# Shaping a nanobody against a YCII-related domain

An exposed isoleucine, its oily side chain right beside charged glutamates, marks a helical patch on a YCII-related domain-containing protein from Alphaproteobacteria. This patch is the target of a 125-residue nanobody. All structures here are computed, and every verdict on binding is a prediction drawn from a modelled interface, with nothing measured.

Target sequence: MENIIFLIVRTDAPNSAEKRLAAMEAHIEYTISNKDRFYVGGAIRHIPDAAALGSAMIVKADSLDEARAFAAMDPFDKIGIYARTDVWLFNVGVGEWLPEDLKKF

Starting nanobody: QVQLVESGGGSVQAGGSLRLSCAASGNTDSIKYMGWFRQGPGKEREGVASIFRKIGYTYYTDSVKGRFTISQDNAKNTIYLQMNSLKPEDTAMYFCAGRVRVTFEFLRIELFDYWGRGTQVTVSS

The two are predicted to dock like this:
């Protein structure tokens, strides 16, 4: 099963900024070491340069359980940055950023 | 308390190659990224390439992808820039830079803490 796609949305616990800074190196290592699992990922915030409120990513995984396990390996998760994580199967529809293997049109 | 010294600059014809080196000394363990920036005549300094030292991940500005390669020798605290297929627009002063803070913004100039004095690269048409 290739290219099963999951949307993962994370909501930060209160006062996460110091924890994000402390774990940022490990988080970037995790992300880069697994770069081929991601289609996109990033921080969520209200306006440019504001503190992050959460994270979102679109990833490849073989199943919902594997997507959840992959998310839990994030050092941000381990240090308690996230209060909530939502994982959904994601049906890709449209976008200019889509790699060729995800385009339907 | 970190010193960066570039070498390897010079003049070449378009299509030629040069290899730059940057040796780091002092408290280099704190440096998480190293990279190359350049400043052409009358232009602002811009990012060229960077490397995340711990895992060897490299990042390039679009105009040099496929032509330039950044690499490191951590035993010598040195990074390199192999520049192939040089064009007149690559003419610039090239600066080595080092940085403590780790982010996904691999070439954001404001985040680089330490700078070399630069080495001149001139590419004639």
């Amino acid at each position: 099963m290739e290219n099963i796609i999951f949307l993962i949305v994370r909501t930060d616990a209160p006062n996460s900024a110091e924890k994000r800074l402390a774990a940022m190196e490990a988080h970037i290592e995790y992300t880069i070491s697994n770069k081929d699992r991601f289609y996109v990922g990033g921080a969520i915030r209200h306006i440019p340069d504001a503190a992050a409120l959460g994270s979102a990513m679109i990833v490849k995984a073989d199943s919902l359980d594997e997507a959840r396990a992959f998310a839990a390996m994030d050092p941000f998760d381990k240090i308690g940055i996230y209060a909530r994580t939502d994982v959904w199967l994601f049906n890709v529809g449209v976008g200019e950023w889509l790699p060729e293997d995800l385009k339907k049109f | 308390q970190v010193q960066l010294v570039e070498s390897g600059g010079g003049s070449v014809q378009a299509g030629g190659s040069l290899r730059l080196s940057c040796a780091a000394s002092g408290n280099t363990d704190s440096i998480k990224y190293m990279g190359w920036f350049r400043q052409g005549p009358g232009k602002e300094r811009e990012g060229v390439a960077s490397i995340f030292r711990k895992i060897g991940y490299t990042y390039y500005t679009d105009s040099v992808k496929g032509r330039f390669t950044i690499s490191q020798d951590n035993a010598k605290n040195t990074i390199y820039l192999q520049m192939n297929s040089l064009k007149p627009e690559d003419t610039a002063m090239y600066f080595c830079a080092g940085r403590v803070r780790v982010t996904f913004e691999f070439l954001r100039i404001e985040l680089f803490d330490y700078w070399g004095r630069g080495t001149q690269v001139t590419v004639s048409s």

Numbering is sequential along each chain and follows no antibody scheme. The isoleucine is target Ile28, and its helical neighbours include Glu25, His27, Glu29, Thr31 and Ile32. The starting binder meets them with Lys32 from CDR1; Phe52, Lys54, Ile55 and Tyr57 from CDR2; and Val102, Phe104 and Phe106 from CDR3. All mutations are in the binder, and each variant is built on the current lead, the best design so far.

## CDR3 and target Ile28

Q: Are Val102His, Phe104Tyr and Phe106Val together a predicted gain, loss or wash?

A: A large loss. In the starting design, binder Val102 rests on target Glu25 and Ile28, binder Phe104 on target His27, Ile28 and Thr31, and binder Phe106 on target Ile32. The variant has no reliable bound arrangement. Adding polar groups and removing a ring may spoil this hydrophobic face, though no single mutation can be blamed.

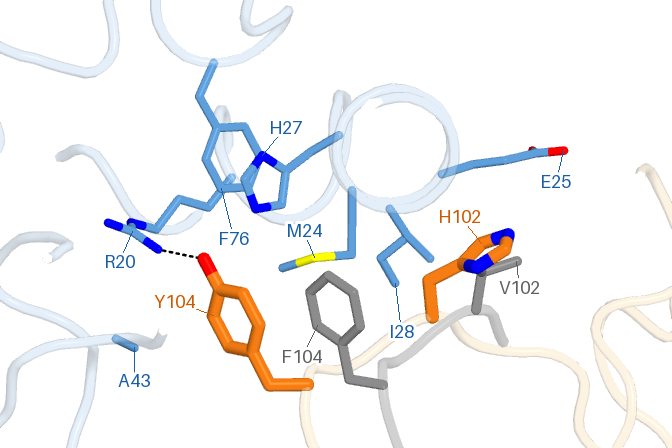
Phe104Tyr and Val102His near target Glu25, His27 and Ile28, with old side chains gray, new ones orange and target residues blue. In every panel, a dashed line is a polar contact in that particular model; the discussion ignores those that don't recur across predictions.

Q: Can the Phe104Glu variant out-bind the current lead in the model?

A: No, it falls short. The ring that covers target His27, Ile28 and Thr31 becomes a carboxylate, and the binder's placement turns uncertain. Burying a charge against that surface is probably costly.

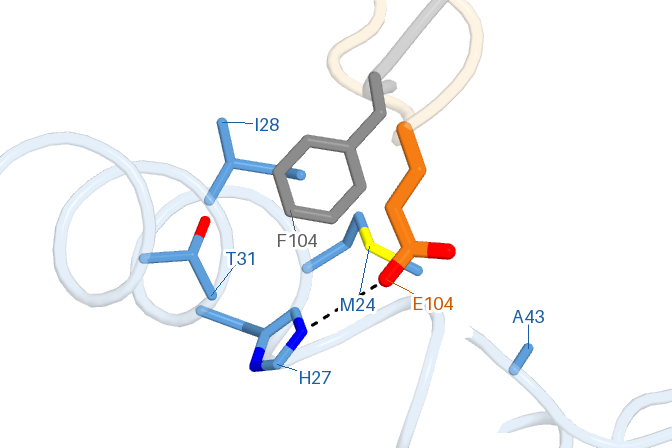
Phe104Glu beside target His27, Ile28 and Thr31.

Q: Is the Val102Ala variant expected to gain or lose affinity?

A: It is expected to gain, and becomes the current lead. Valine touches target Glu25 and Ile28, whereas alanine reaches only Glu25. A lost contact does not itself explain the gain, but the smaller side chain may ease crowding against the helix.

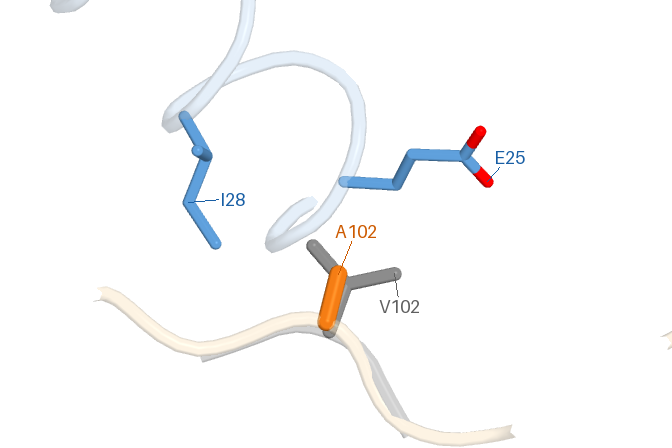
Val102Ala beside target Glu25 and Ile28.

## The loops along target Glu25, Glu29 and Ile32

Q: A quick check on Phe52Trp with Tyr57Lys: predicted gain, loss or wash?

A: A loss. Like phenylalanine, binder Trp52 lies across target Glu25, Ile28, Glu29 and Ile32, and it adds a hydrogen bond to Glu25. Binder position 57 still touches target Ile32, and binder Arg101 now meets target Leu21. However, binder Lys54 stops packing against target Glu29, and binder Ile55 leaves target Ile32. The new contacts may come at the price of a poorer CDR2 fit.

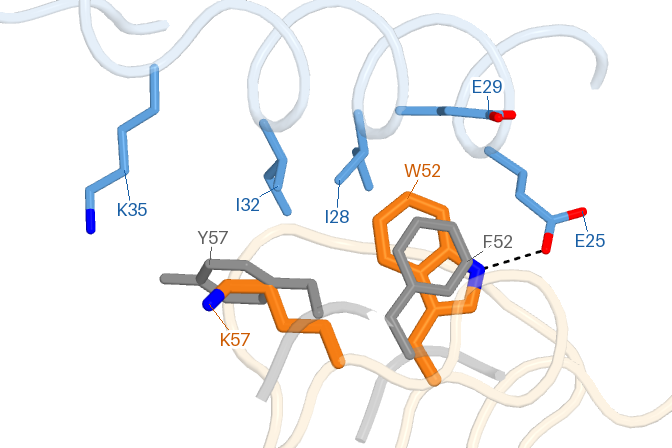
Phe52Trp and Tyr57Lys with target Glu25, Ile28, Glu29, Ile32 and Lys35.

Q: Can a variant with Lys32Pro, Phe52Arg and Phe106Trp beat the current lead's predicted binding?

A: No, it falls far short. It gives up binder Lys32's salt bridge to target Glu25, puts a charge in place of the central CDR2 ring, and enlarges the CDR3 ring over target Ile32. Any of these could hurt, and no trustworthy complex emerges to tell them apart.

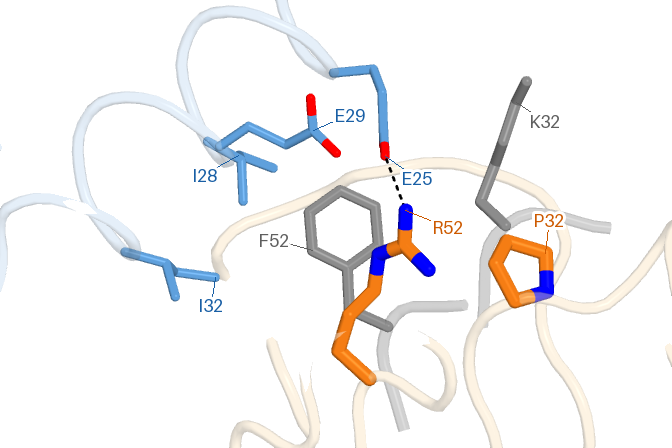
Phe52Arg and Lys32Pro near target Glu25, Ile28, Glu29 and Ile32.

Q: Are Tyr57Ala, Thr103Trp and Phe104Leu expected to raise or lower affinity?

A: They are expected to lower it sharply. In the current lead, binder Tyr57 covers target Ile32, binder Thr103 grazes target Ile28, and binder Phe104 spans target His27, Ile28 and Thr31. The variant's contacts cannot be read with confidence. Losing aromatic surface and wedging in a tryptophan are both plausible causes.

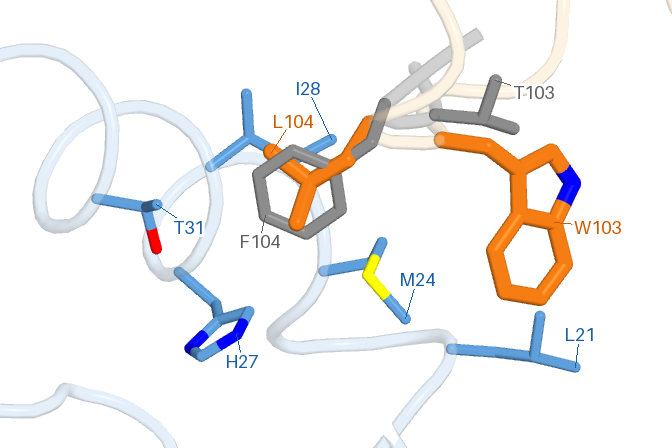
Phe104Leu and Thr103Trp near target Leu21, Met24, His27, Ile28 and Thr31.

Q: Does Ile55Tyr come out as a computed gain, loss or wash?

A: A loss. Isoleucine touches target Glu29 and Ile32, while tyrosine lies against Glu25 and Glu29. Binder Tyr57 gains hydrogen bonds to target Glu29 and Ser33, but binder Phe52 lets go of target Glu29 and Ile32, and binder Lys54 loses its packing against Glu29. The bulky ring seems to displace its neighbours, and the new polar contacts apparently do not compensate.

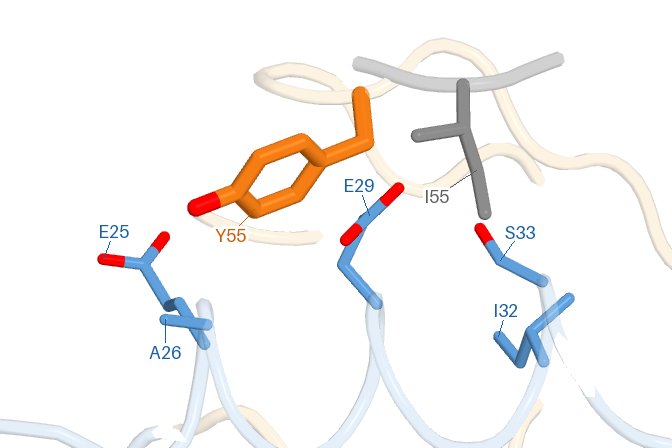
Ile55Tyr beside target Glu25, Glu29, Ile32 and Ser33.

Q: Can Tyr33Lys with Tyr57Arg out-bind the current lead in the model?

A: No, it falls far short. Binder Tyr33 only brushes target Ile28, while binder Tyr57 leans on target Ile32. With both replaced, no dependable docking is found. Positive charges might seem suited to a helix bearing glutamates, but these positions face isoleucines, which probably prefer rings.

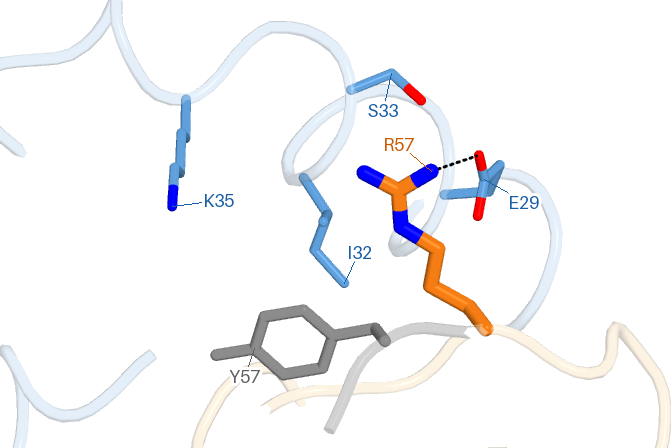
Tyr57Arg near target Glu29, Ile32, Ser33 and Lys35.

Q: Is Phe52Lys predicted to gain or lose affinity?

A: It is predicted to lose a great deal. Binder Phe52 spans target Glu25, Ile28, Glu29 and Ile32, and with lysine there the model cannot place the binder reliably. Lysine could in principle pair with a glutamate, but this lone mutation suggests that the spot needs a flat, nonpolar surface over the isoleucines and the glutamates' carbon stems.

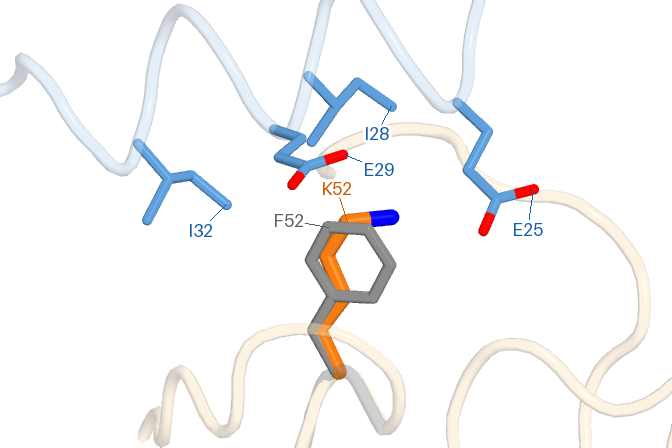
Phe52Lys, with the variant laid onto the earlier design's pose, beside target Glu25, Ile28, Glu29 and Ile32.

## The rim of the interface

Q: A quick check on Tyr57Phe, Tyr59Phe and Arg101Leu: predicted gain, loss or wash?

A: A gain, and all three join Ala102 in the current lead. Binder Phe57 keeps tyrosine's contact with target Ile32, and binder position 59 has no lasting target contact either way. Binder Leu101 skims target Leu21, where arginine has no stable partner. A less polar rim may help, but the contacts hardly explain the gain or single out a mutation.

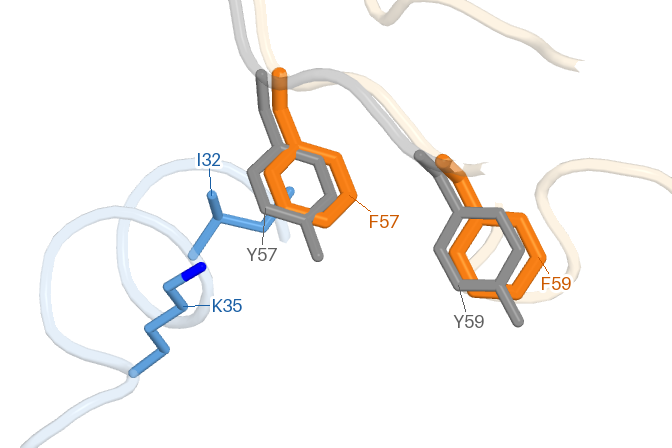
Tyr57Phe and Tyr59Phe with target Ile32 and Lys35.

Q: Can Arg99Gln with Glu105Asp beat the current lead's predicted binding?

A: Yes, it can, and both are carried forward. Binder Asp105 forms a salt bridge with target Lys104, in a loop, whereas the longer glutamate holds no consistent contact. Binder Phe106 also gains target Ile28, while binder position 99 remains unengaged. The shorter acid may present its charge better, though its effect is not separated from that of Arg99Gln.

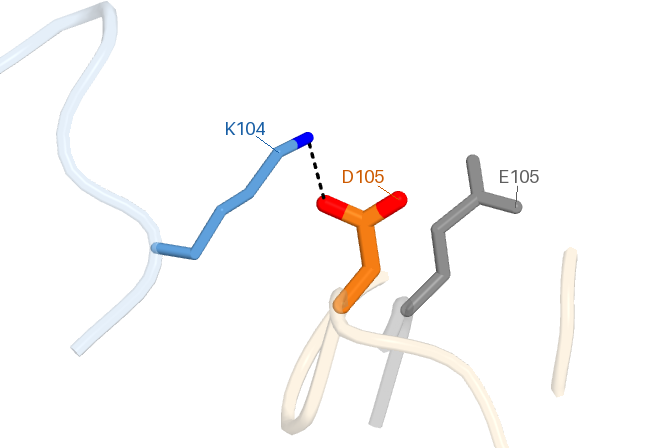
Glu105Asp beside target Lys104.

## The helix face and the neighbouring target loop

Q: Are Phe52Trp, Ile55Val and Phe106Leu expected to raise or lower affinity?

A: They are expected to lower it greatly. Binder Trp52 again keeps its packing and hydrogen-bonds to target Glu25, but binder Val55 retains target Glu29 without reaching Ile32. Binder Phe106 covers target Ile28, Ile32 and Phe105 in the current lead, and leucine holds none of them. Binder Phe57 and Phe104 also lose their hold on the target loop. The smaller side chains probably leave the hydrophobic cluster underfilled.

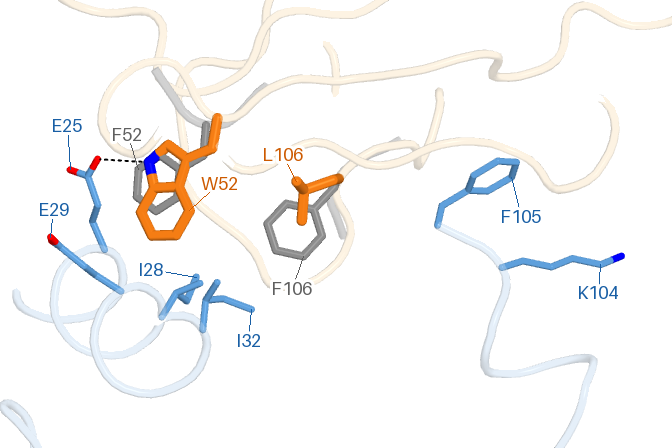
Phe52Trp and Phe106Leu with target Glu25, Ile28, Ile32, Lys104 and Phe105.

Q: Is Tyr33His with Phe52Tyr a computed gain, loss or wash?

A: A large loss. Binder Tyr52 hydrogen-bonds to target Glu25 and Glu29 but packs only against Glu29, abandoning the isoleucines that phenylalanine covers. Binder position 33 loses its faint touch on target Ile28, binder Phe106 also leaves Ile28, and binder Phe104 leaves target Lys104. The hydroxyl may draw the ring off its hydrophobic seat, although the histidine could contribute too.

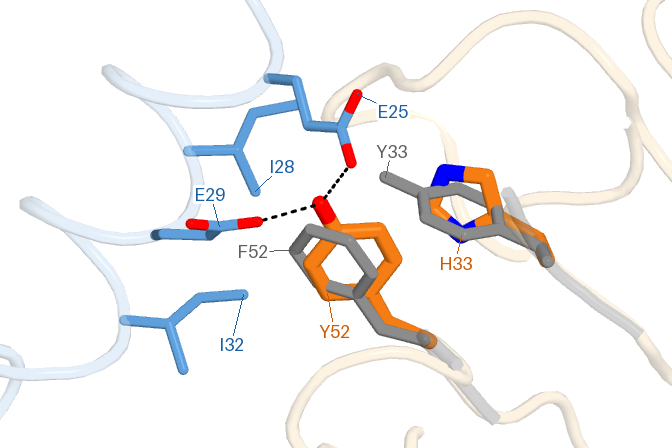
Phe52Tyr and Tyr33His near target Glu25, Ile28, Glu29 and Ile32.

Q: Can Lys54Arg with Phe106Tyr out-bind the current lead in the model?

A: No, it falls far short. Binder Arg54 forms salt bridges with target Glu25 and Glu29, where lysine pairs only with Glu29. Binder Tyr106, however, keeps target Ile32 while losing Ile28 and Phe105. Binder Phe57 trades target Phe105 for Lys35, and binder Phe104 parts from target Lys104. The disturbed packing seems to outweigh the extra charge pairing, though neither mutation is tested alone.

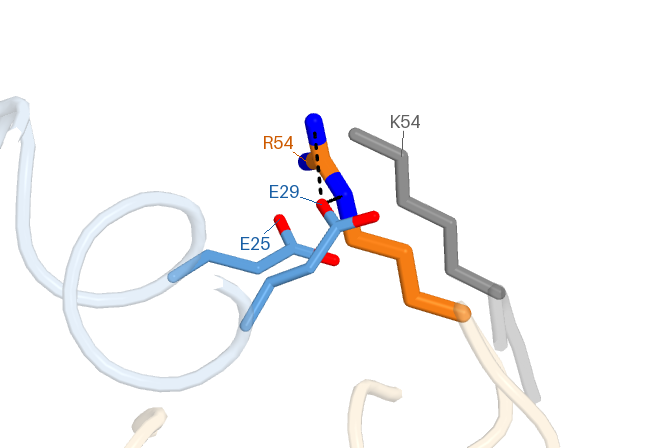
Lys54Arg beside target Glu25 and Glu29.

Q: Is a variant with Tyr33Ile, Ala102Met and Phe106Gln predicted to gain or lose affinity?

A: It is predicted to lose heavily. Binder Met102 adds target Ile28 to alanine's contact with Glu25, but binder Ile33 and Gln106 both disengage. Binder Phe52, Phe57 and Phe104 lose target Glu25, Phe105 and His27, respectively. A polar gap at binder position 106 and renewed crowding at 102 could each be responsible.

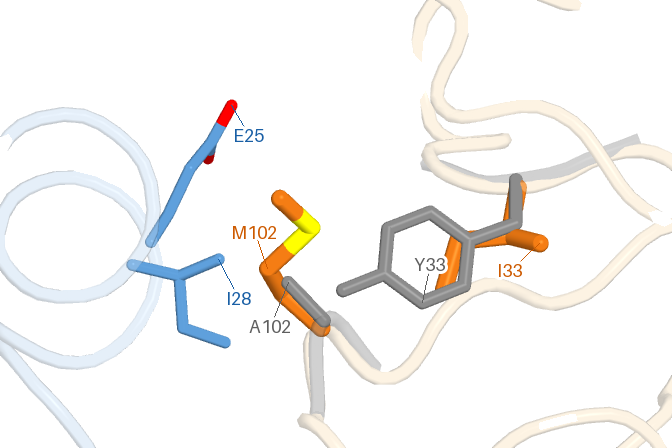
Ala102Met and Tyr33Ile near target Glu25 and Ile28.

Q: A quick check on Thr103Asp: predicted gain, loss or wash?

A: A loss. Threonine and aspartate both just graze target Ile28, but in the variant binder Phe106 slips off that isoleucine. The new charge may shift CDR3 enough to loosen a neighbour's packing.

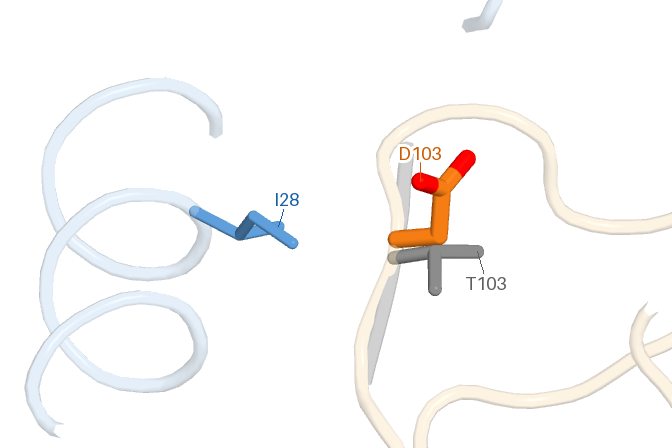
Thr103Asp beside target Ile28.

## The whole interface

The best design overall carries Tyr57Phe, Tyr59Phe, Arg99Gln, Arg101Leu, Val102Ala and Glu105Asp. It is predicted to bind far better than the starting nanobody, with moderate confidence in the modelled interface.

Final nanobody: QVQLVESGGGSVQAGGSLRLSCAASGNTDSIKYMGWFRQGPGKEREGVASIFRKIGFTFYTDSVKGRFTISQDNAKNTIYLQMNSLKPEDTAMYFCAGQVLATFDFLRIELFDYWGRGTQVTVSS

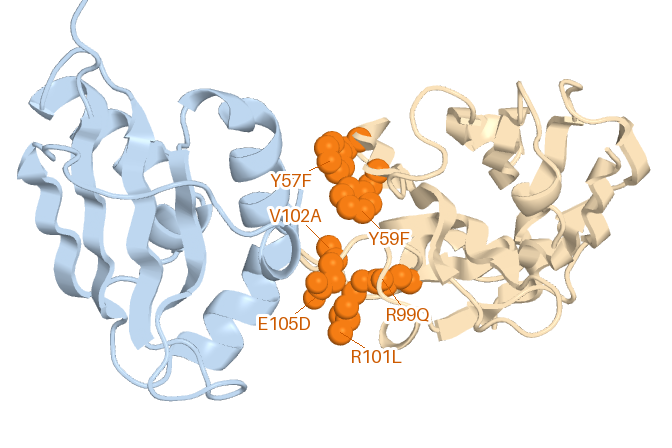
The final complex, with the target pale blue, the binder pale orange and the side chains that differ from the start as orange spheres.

The predictions favor a nonpolar, aromatic cover over target Ile28 and Ile32 that extends to target Phe105. Binder Phe52, Phe57, Phe104 and Phe106 supply it together with Ile55, and a small alanine suits position 102. Around this core, the favored design pairs binder Lys32 with target Glu25, binder Lys54 with target Glu29, and binder Asp105 with target Lys104.

Single mutations argue against lysine at binder position 52, an acid at 103 or 104, and tyrosine at 55. Combined mutations suggest, less directly, keeping binder Tyr33 and Phe106 and avoiding larger or hydroxyl-bearing rings at 52. Above all, the predictions disfavor trading hydrophobic packing on this helix for extra hydrogen bonds or salt bridges.